The target is an anticodon-binding domain-containing protein, possibly just one domain of it: MRKGKKAMFPLWLSPTQIRLIPVSEHFVDYAWEILDKIEEADIRVDLDDRDISMGKKIREAEKEWIPYIAVIGKEEKETGELAVRIRETGGRNNMGLDELIAEINEKTMGLPKKPLPLPKMLSKRAKFV

The starting binder is an antibody Fv: VH: QVQLQESGPGLVAPSQSLSITCTVSGFSLTYNAVNWVRQPPGKGLEWLGMITYKGKTFYNSALKSRLSISKDNSKSQVFLKMNSLHTDDTARYYCARGGDYALDYWGQGTTLTVSS VL: DIVLTQSPASLSASVGETVTITCRASGNVDDLLAWYQQKQGKSPQLLVYYAELLADGVPSRFSGSGSGTQYSLKINSLQPEDFGSYYCQHSVDPMRTFGGGTKLEIK

Modelled complex:
Amino acid sequence: MRKGKKAMFPLWLSPTQIRLIPVSEHFVDYAWEILDKIEEADIRVDLDDRDISMGKKIREAEKEWIPYIAVIGKEEKETGELAVRIRETGGRNNMGLDELIAEINEKTMGLPKKPLPLPKMLSKRAKFV
Amino acid sequence: QVQLQESGPGLVAPSQSLSITCTVSGFSLTYNAVNWVRQPPGKGLEWLGMITYKGKTFYNSALKSRLSISKDNSKSQVFLKMNSLHTDDTARYYCARGGDYALDYWGQGTTLTVSS
Amino acid sequence: DIVLTQSPASLSASVGETVTITCRASGNVDDLLAWYQQKQGKSPQLLVYYAELLADGVPSRFSGSGSGTQYSLKINSLQPEDFGSYYCQHSVDPMRTFGGGTKLEIK
Repeated sequence: MRKGKKAMFPLWLSPTQIRLIPVSEHFVDYAWEILDKIEEADIRVDLDDRDISMGKKIREAEKEWIPYIAVIGKEEKETGELAVRIRETGGRNNMGLDELIAEINEKTMGLPKKPLPLPKMLSKRAKFV
Repeated sequence: QVQLQESGPGLVAPSQSLSITCTVSGFSLTYNAVNWVRQPPGKGLEWLGMITYKGKTFYNSALKSRLSISKDNSKSQVFLKMNSLHTDDTARYYCARGGDYALDYWGQGTTLTVSS
Repeated sequence: DIVLTQSPASLSASVGETVTITCRASGNVDDLLAWYQQKQGKSPQLLVYYAELLADGVPSRFSGSGSGTQYSLKINSLQPEDFGSYYCQHSVDPMRTFGGGTKLEIK
């Protein structure tokens, strides 16, 4: 691994391209609406609906090399923005949903797209790696 | 490299208005919120408000009637205005970048003294 | 508005000791809590965000913990450079309220 760069998959090969992390159960339904819109754009997205700490959700997504981690809380629901962590750049950006979709589509233009091979809700996944 | 730098008038008389400019580099105001925080001498930190990347503003409820935050994306500048200054507004004023529900980069701050 | 109460307001400790600073919220902040260090004469620096994640470059002797309304910052094996003031901050709604601060003095 090169100095100063995180390990990562090419974006088009990542099993999950966007992970949605609601800050509490109160935002899971809204996160599901966002998930549906992302899926309509043929982007692989999942939702961490588990009842565990935010720190654990973020840390585990980083260990999986998730390219885009989008946090969804009260502020995001009210503004329509997403709090996005970008693995490639180390960036922590506020982005609109359309902006995030456009960025991923630009970076995957002309490359194969396949559906998510796993359940979309992390609470429904097997608890082994 | 992410940097924020505040500039302001230094000394202002009571009842006048404050205008402080935050100039940013190493990131775009079209992607990040910027927050304003002040610290009176010998006292703690007080959040003043923020402006989101789309330009929506939020203010400390106790100060809202006197505060205005705006920005110019093309100049990479965020502006804090505060009206009807009191001596209690004497403080060091910081701008800071928002992200991940935290303030990850801070300017060095600029001191405002409100005195006759 | 959610109010954060830090305790203690000040404490003194020796190099090598372990200290814990607490931050109590008047309502649930959903792990949207950050800790900052401010050395005298300097700008604040982010230490911890999401209650338990260390910011880049922060030594592992710092750790954050807690949930709901109760949060803590722990500093193991204090070093001379750790003295200063510490602040918690919530971000659960647009108000980004800070705690009153804790002054850590090294004996």

Numbering runs sequentially along each chain, not by an antibody scheme. The site includes a hydrophobic patch (target Val23, Met54, Ile58 and Val71), an acidic stretch (Glu75, Glu76, Glu78 and Glu81), and strands carrying Arg85, Arg92, Asn93 and Asn94. All structures and binding effects here come from computation rather than experiment. Each step mutates the best design so far, the incumbent.

Step 1, light-chain R96K, is predicted to improve binding and is carried forward. Arginine and lysine at this CDR-L3 position both form a salt bridge with target Glu75, so the local contact doesn't explain the gain. Elsewhere, heavy-chain Ala33 gains a backbone hydrogen bond to target Asn94, while light-chain Glu52 loses one to the backbone of target Lys56.

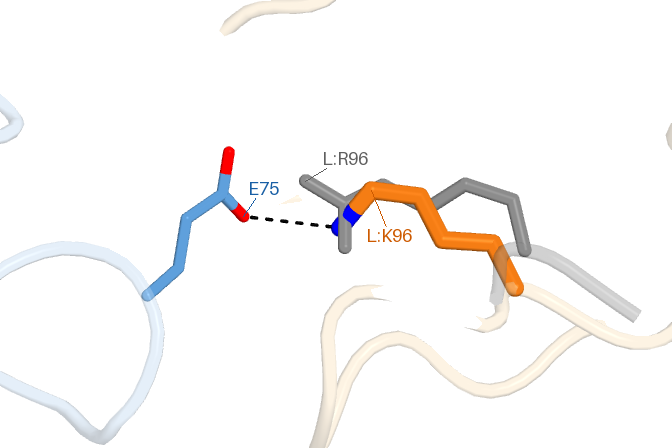
Light-chain R96K is shown with the old side chain gray, the new one orange and target Glu75 blue. Here and below, any dashes link polar atoms that lie close in one sampled model; a bond that most other predictions lack is treated as absent in the text.

Step 2, light-chain D93L, leaves predicted binding about the same. The CDR-L3 aspartate rests against target Lys74, whereas leucine makes a backbone hydrogen bond to it and leans on target Glu75. The added contacts bring no clear benefit, and the incumbent stays.

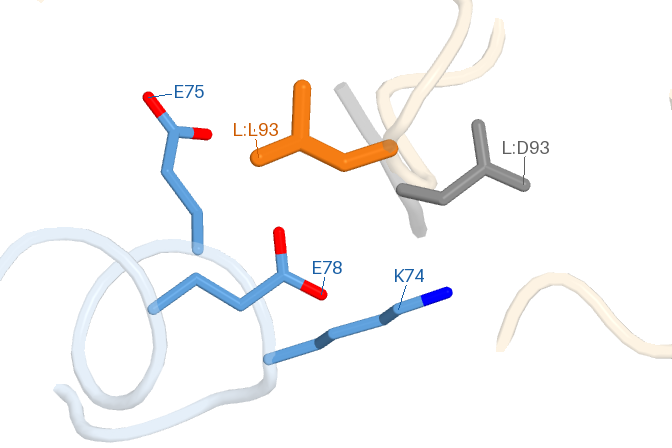
Light-chain D93L appears with target Lys74, Glu75 and Glu78.

Step 3 combines heavy-chain F58L + G99L with light-chain P94L, and predicted binding is essentially unchanged. Leu99 and Leu94 turn glancing contacts into packing, the former against target Arg92 and the latter against target Lys74, Glu75 and Glu78. In CDR-H2, however, Leu58 loses the phenylalanine's contact with target Thr79. Gains and losses may cancel; none of the three is kept.

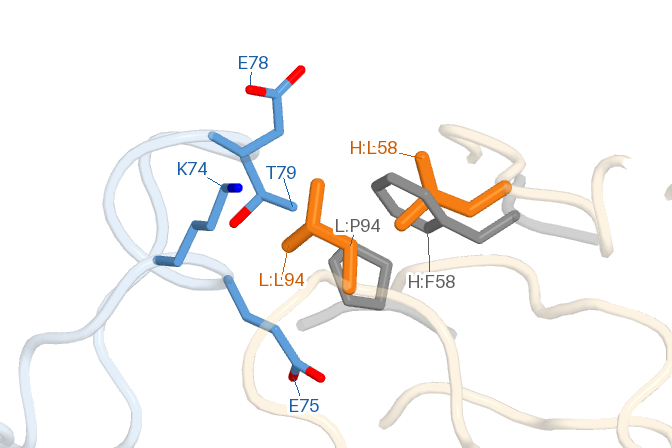
Light-chain P94L and heavy-chain F58L are drawn with target Lys74, Glu75, Glu78 and Thr79.

Step 4, heavy-chain T52Y + Y101G with light-chain D31G, is predicted to impair binding greatly. Heavy-chain Tyr52 trades threonine's hydrogen bond to target Glu81 for packing along the acidic stretch. The glycines hold nothing steadily, whereas CDR-H3 Tyr101 lies against target Val71 and hydrogen-bonds to Glu76, and CDR-L1 Asp31 bonds to the backbone of target Met54. Removing those side chains is a plausible cause, though the mutations aren't tested separately.

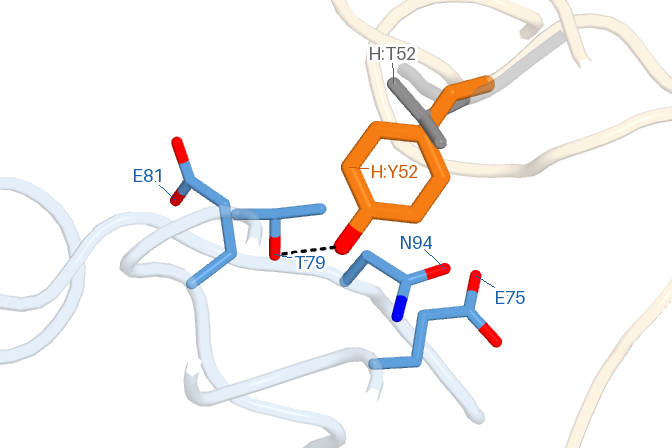
Heavy-chain T52Y is shown with target Glu75, Thr79, Glu81 and Asn94.

Step 5 is heavy-chain N32D, which is predicted to impair binding severely. The CDR-H1 asparagine hydrogen-bonds to the backbone of target Arg92, while aspartate only grazes that strand. The neighbouring bond from heavy-chain Ala33 to target Asn94 also goes. Aspartate has nearly the same shape but lacks the amide's hydrogen-bond donor, which is probably what matters.

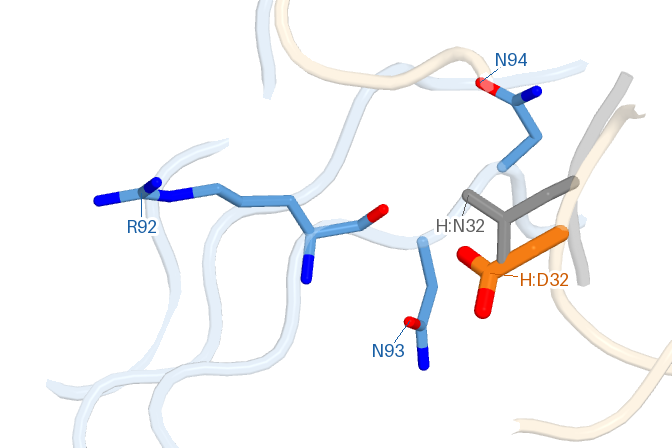
Heavy-chain N32D appears beside target Arg92, Asn93 and Asn94.

In step 6, light-chain Y50A is predicted to impair binding by a wide margin. The CDR-L2 tyrosine covers target Met54 and Ile58, and a methyl group is presumably too small to do so. The variant can't be placed reliably on the target, so this reading rests on the incumbent's structure.

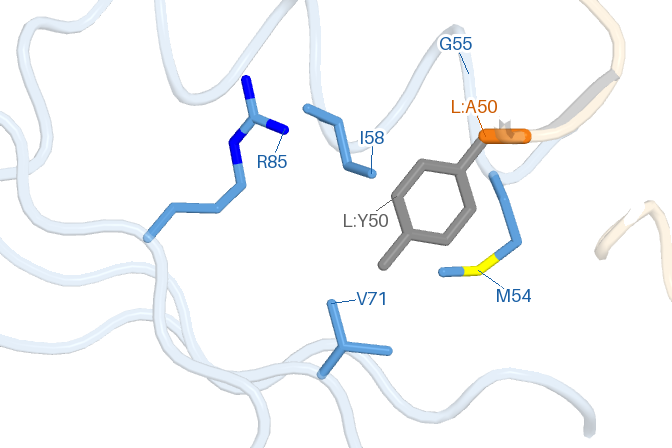
Light-chain Y50A is overlaid on the incumbent's pose, with target Met54, Gly55, Ile58, Val71 and Arg85.

Step 7, heavy-chain Y31H + N32D + Y101Q, is predicted to impair binding sharply. His31 keeps the backbone pairing with target Asn94 and adds a hydrogen bond to target Glu99. Gln101 still bonds to target Glu76 but loses the ring's packing against Val71. Asp32 again gives up the bond to target Arg92; given step 5, it could account for the drop alone, leaving the other two mutations hard to judge.

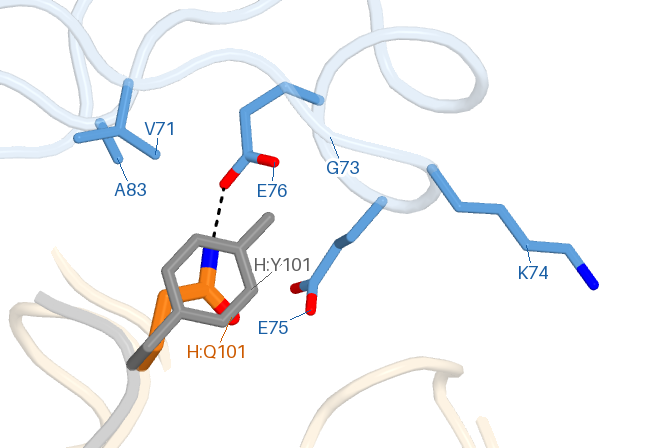
Heavy-chain Y101Q is drawn among target residues including Val71, Glu76 and Ala83.

Step 8, heavy-chain Y53T, is predicted to improve binding and gives a new incumbent. The CDR-H2 tyrosine spreads over target Glu81, Asn94 and Met95 and bonds to the backbone of Gly96. Threonine instead hydrogen-bonds to target Glu81, while heavy-chain Thr52 loses its own bond to that residue. A compact hydroxyl may suit the carboxylate better than a bulky ring, despite touching less of the target.

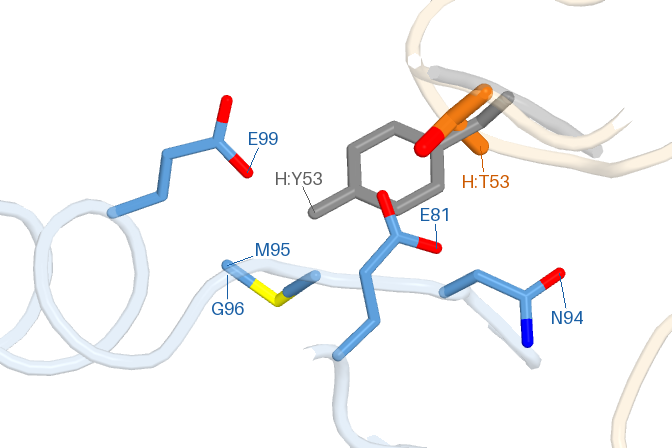
Heavy-chain Y53T appears with target Glu81, Asn94, Met95, Gly96 and Glu99.

Step 9, heavy-chain Y31L + G99A with light-chain K96R, makes little predicted difference and isn't kept. Leu31 preserves the contacts with target Asn93 and Asn94, Ala99 skims target Arg92 as glycine does, and Arg96 retains the salt bridge to target Glu75. Since K96R reverses step 1, the other mutations may be offsetting a cost.

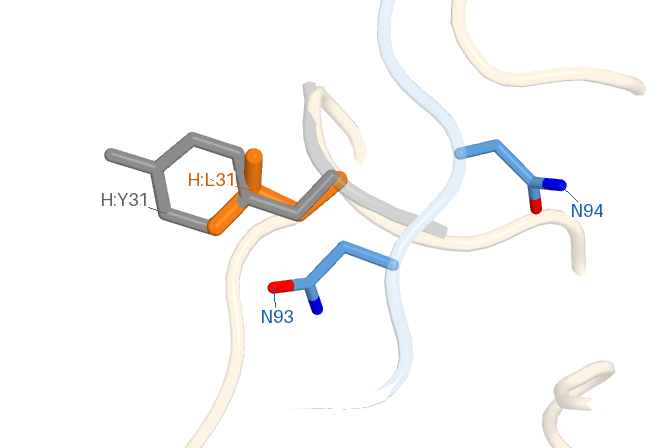
Heavy-chain Y31L is shown beside target Asn93 and Asn94.

Step 10 makes light-chain L32H and is predicted to impair binding greatly. The CDR-L1 leucine sits against target Val23, a hydrophobic pairing that a polar imidazole probably suits poorly. No dependable binding geometry emerges for the variant, so its contacts are uncertain.

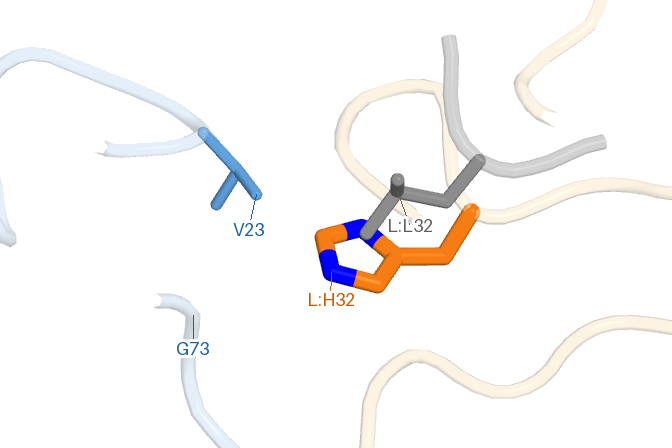
Light-chain L32H is drawn with target Val23 and Gly73.

In step 11, heavy-chain K56Y with light-chain V92D + K96F is predicted to impair binding heavily. Tyr56 loses lysine's hydrogen bond to the backbone of target Glu78, and Phe96 forfeits the salt bridge to target Glu75. Light-chain Asp92, like valine, hardly reaches target Lys74. Removing two positive charges and adding a negative one near the acidic stretch likely hurts, but no single mutation can be blamed.

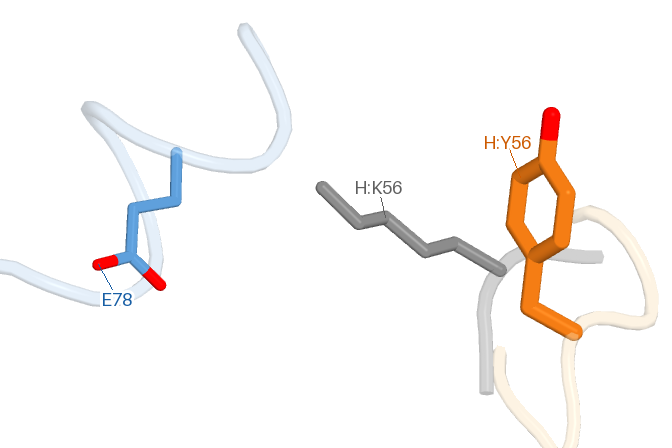
Heavy-chain K56Y appears beside target Glu78.

Step 12, light-chain D30I, is predicted to impair binding. Isoleucine settles against target Val23 and Ser24, which the CDR-L1 aspartate only brushes. That looks favorable, so the contacts don't explain the result.

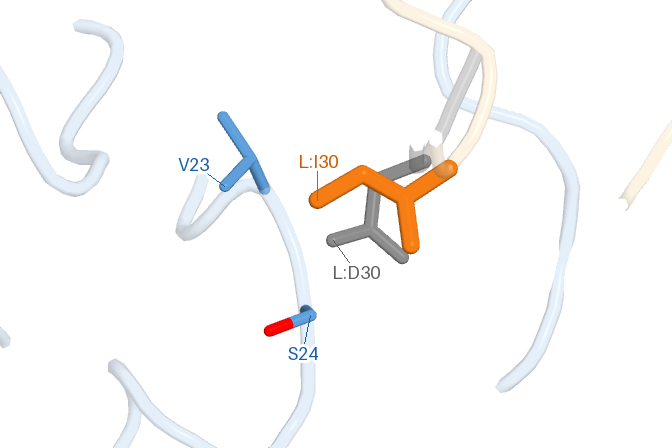
Light-chain D30I is shown with target Val23 and Ser24.

With step 13, heavy-chain T52D, the prediction is impaired binding. Both residues make only marginal contact with target Thr79, but heavy-chain Met50, Lys56 and Phe58 lose their respective contacts with target Glu75, Glu78 and Thr79. Repulsion from the acidic stretch may be unsettling CDR-H2.

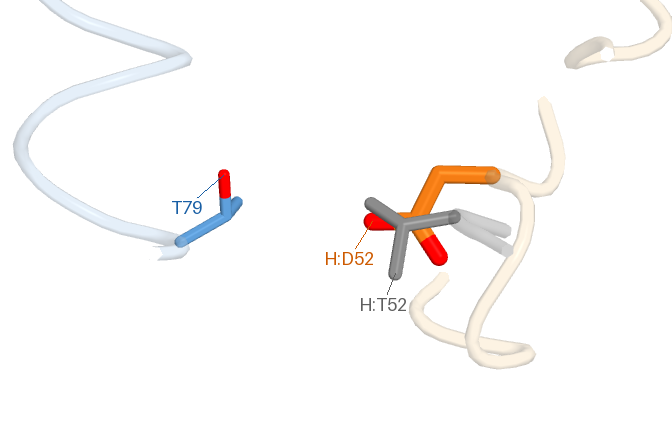
Heavy-chain T52D is drawn beside target Thr79.

Step 14, heavy-chain Y31D + A33Y with light-chain D93S, is predicted to improve binding, and all three are kept. Tyr33 retains alanine's backbone bond to target Asn94, lies across target Glu75, Thr79, Glu81 and Asn94, and hydrogen-bonds to Thr79. Heavy-chain Asp31 gives up packing against target Asn93 but keeps its backbone pairing, and Ser93 still touches target Lys74. The new ring is the likeliest contributor, though no variant isolates it.

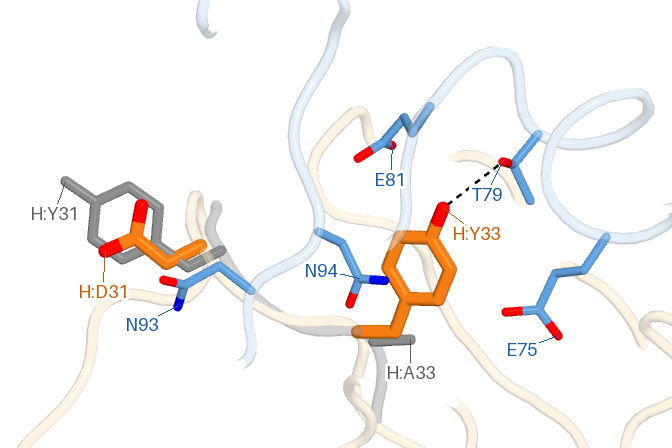
Heavy-chain A33Y + Y31D appear with target Glu75, Thr79, Glu81, Asn93 and Asn94.

The best design overall carries heavy-chain Y31D + A33Y + Y53T and light-chain D93S + R96K. It is predicted to bind far better than the start, with a confidently modelled interface.

Its sequence is: VH: QVQLQESGPGLVAPSQSLSITCTVSGFSLTDNYVNWVRQPPGKGLEWLGMITTKGKTFYNSALKSRLSISKDNSKSQVFLKMNSLHTDDTARYYCARGGDYALDYWGQGTTLTVSS VL: DIVLTQSPASLSASVGETVTITCRASGNVDDLLAWYQQKQGKSPQLLVYYAELLADGVPSRFSGSGSGTQYSLKINSLQPEDFGSYYCQHSVSPMKTFGGGTKLEIK

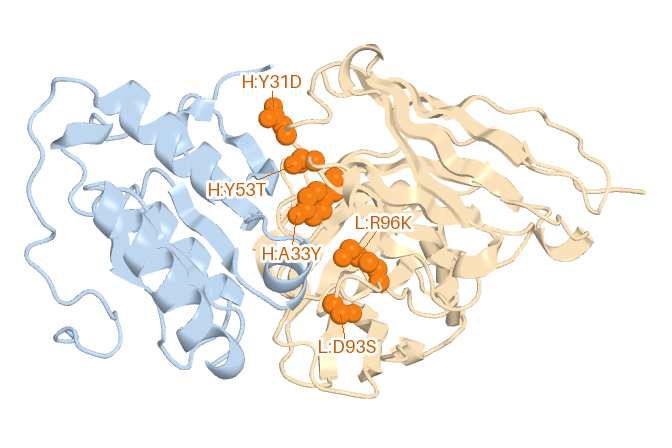
The final complex shows the target pale blue, the binder pale orange and the side chains changed from the start as orange spheres.

On the target's hydrophobic patch, the predictions favor substantial nonpolar surface from light-chain Leu32 and Tyr50, and probably heavy-chain Tyr101. Along the strands, they favor an amide at heavy-chain 32, while heavy-chain 31 bonds through its backbone and accepts varied side chains. Heavy-chain Asp100 and light-chain Tyr49 engage target Arg85 and Arg92, though neither is tested by mutation.

Facing the acidic stretch, the predictions favor lysine at light-chain 96 and a small hydroxyl at heavy-chain 53, with less direct support for heavy-chain Tyr33 and Lys56. They argue against aspartate at heavy-chain 32 or 52, and against isoleucine at 30, histidine at 32 or alanine at 50 in the light chain. Extra packing alone is an unreliable guide to predicted binding here.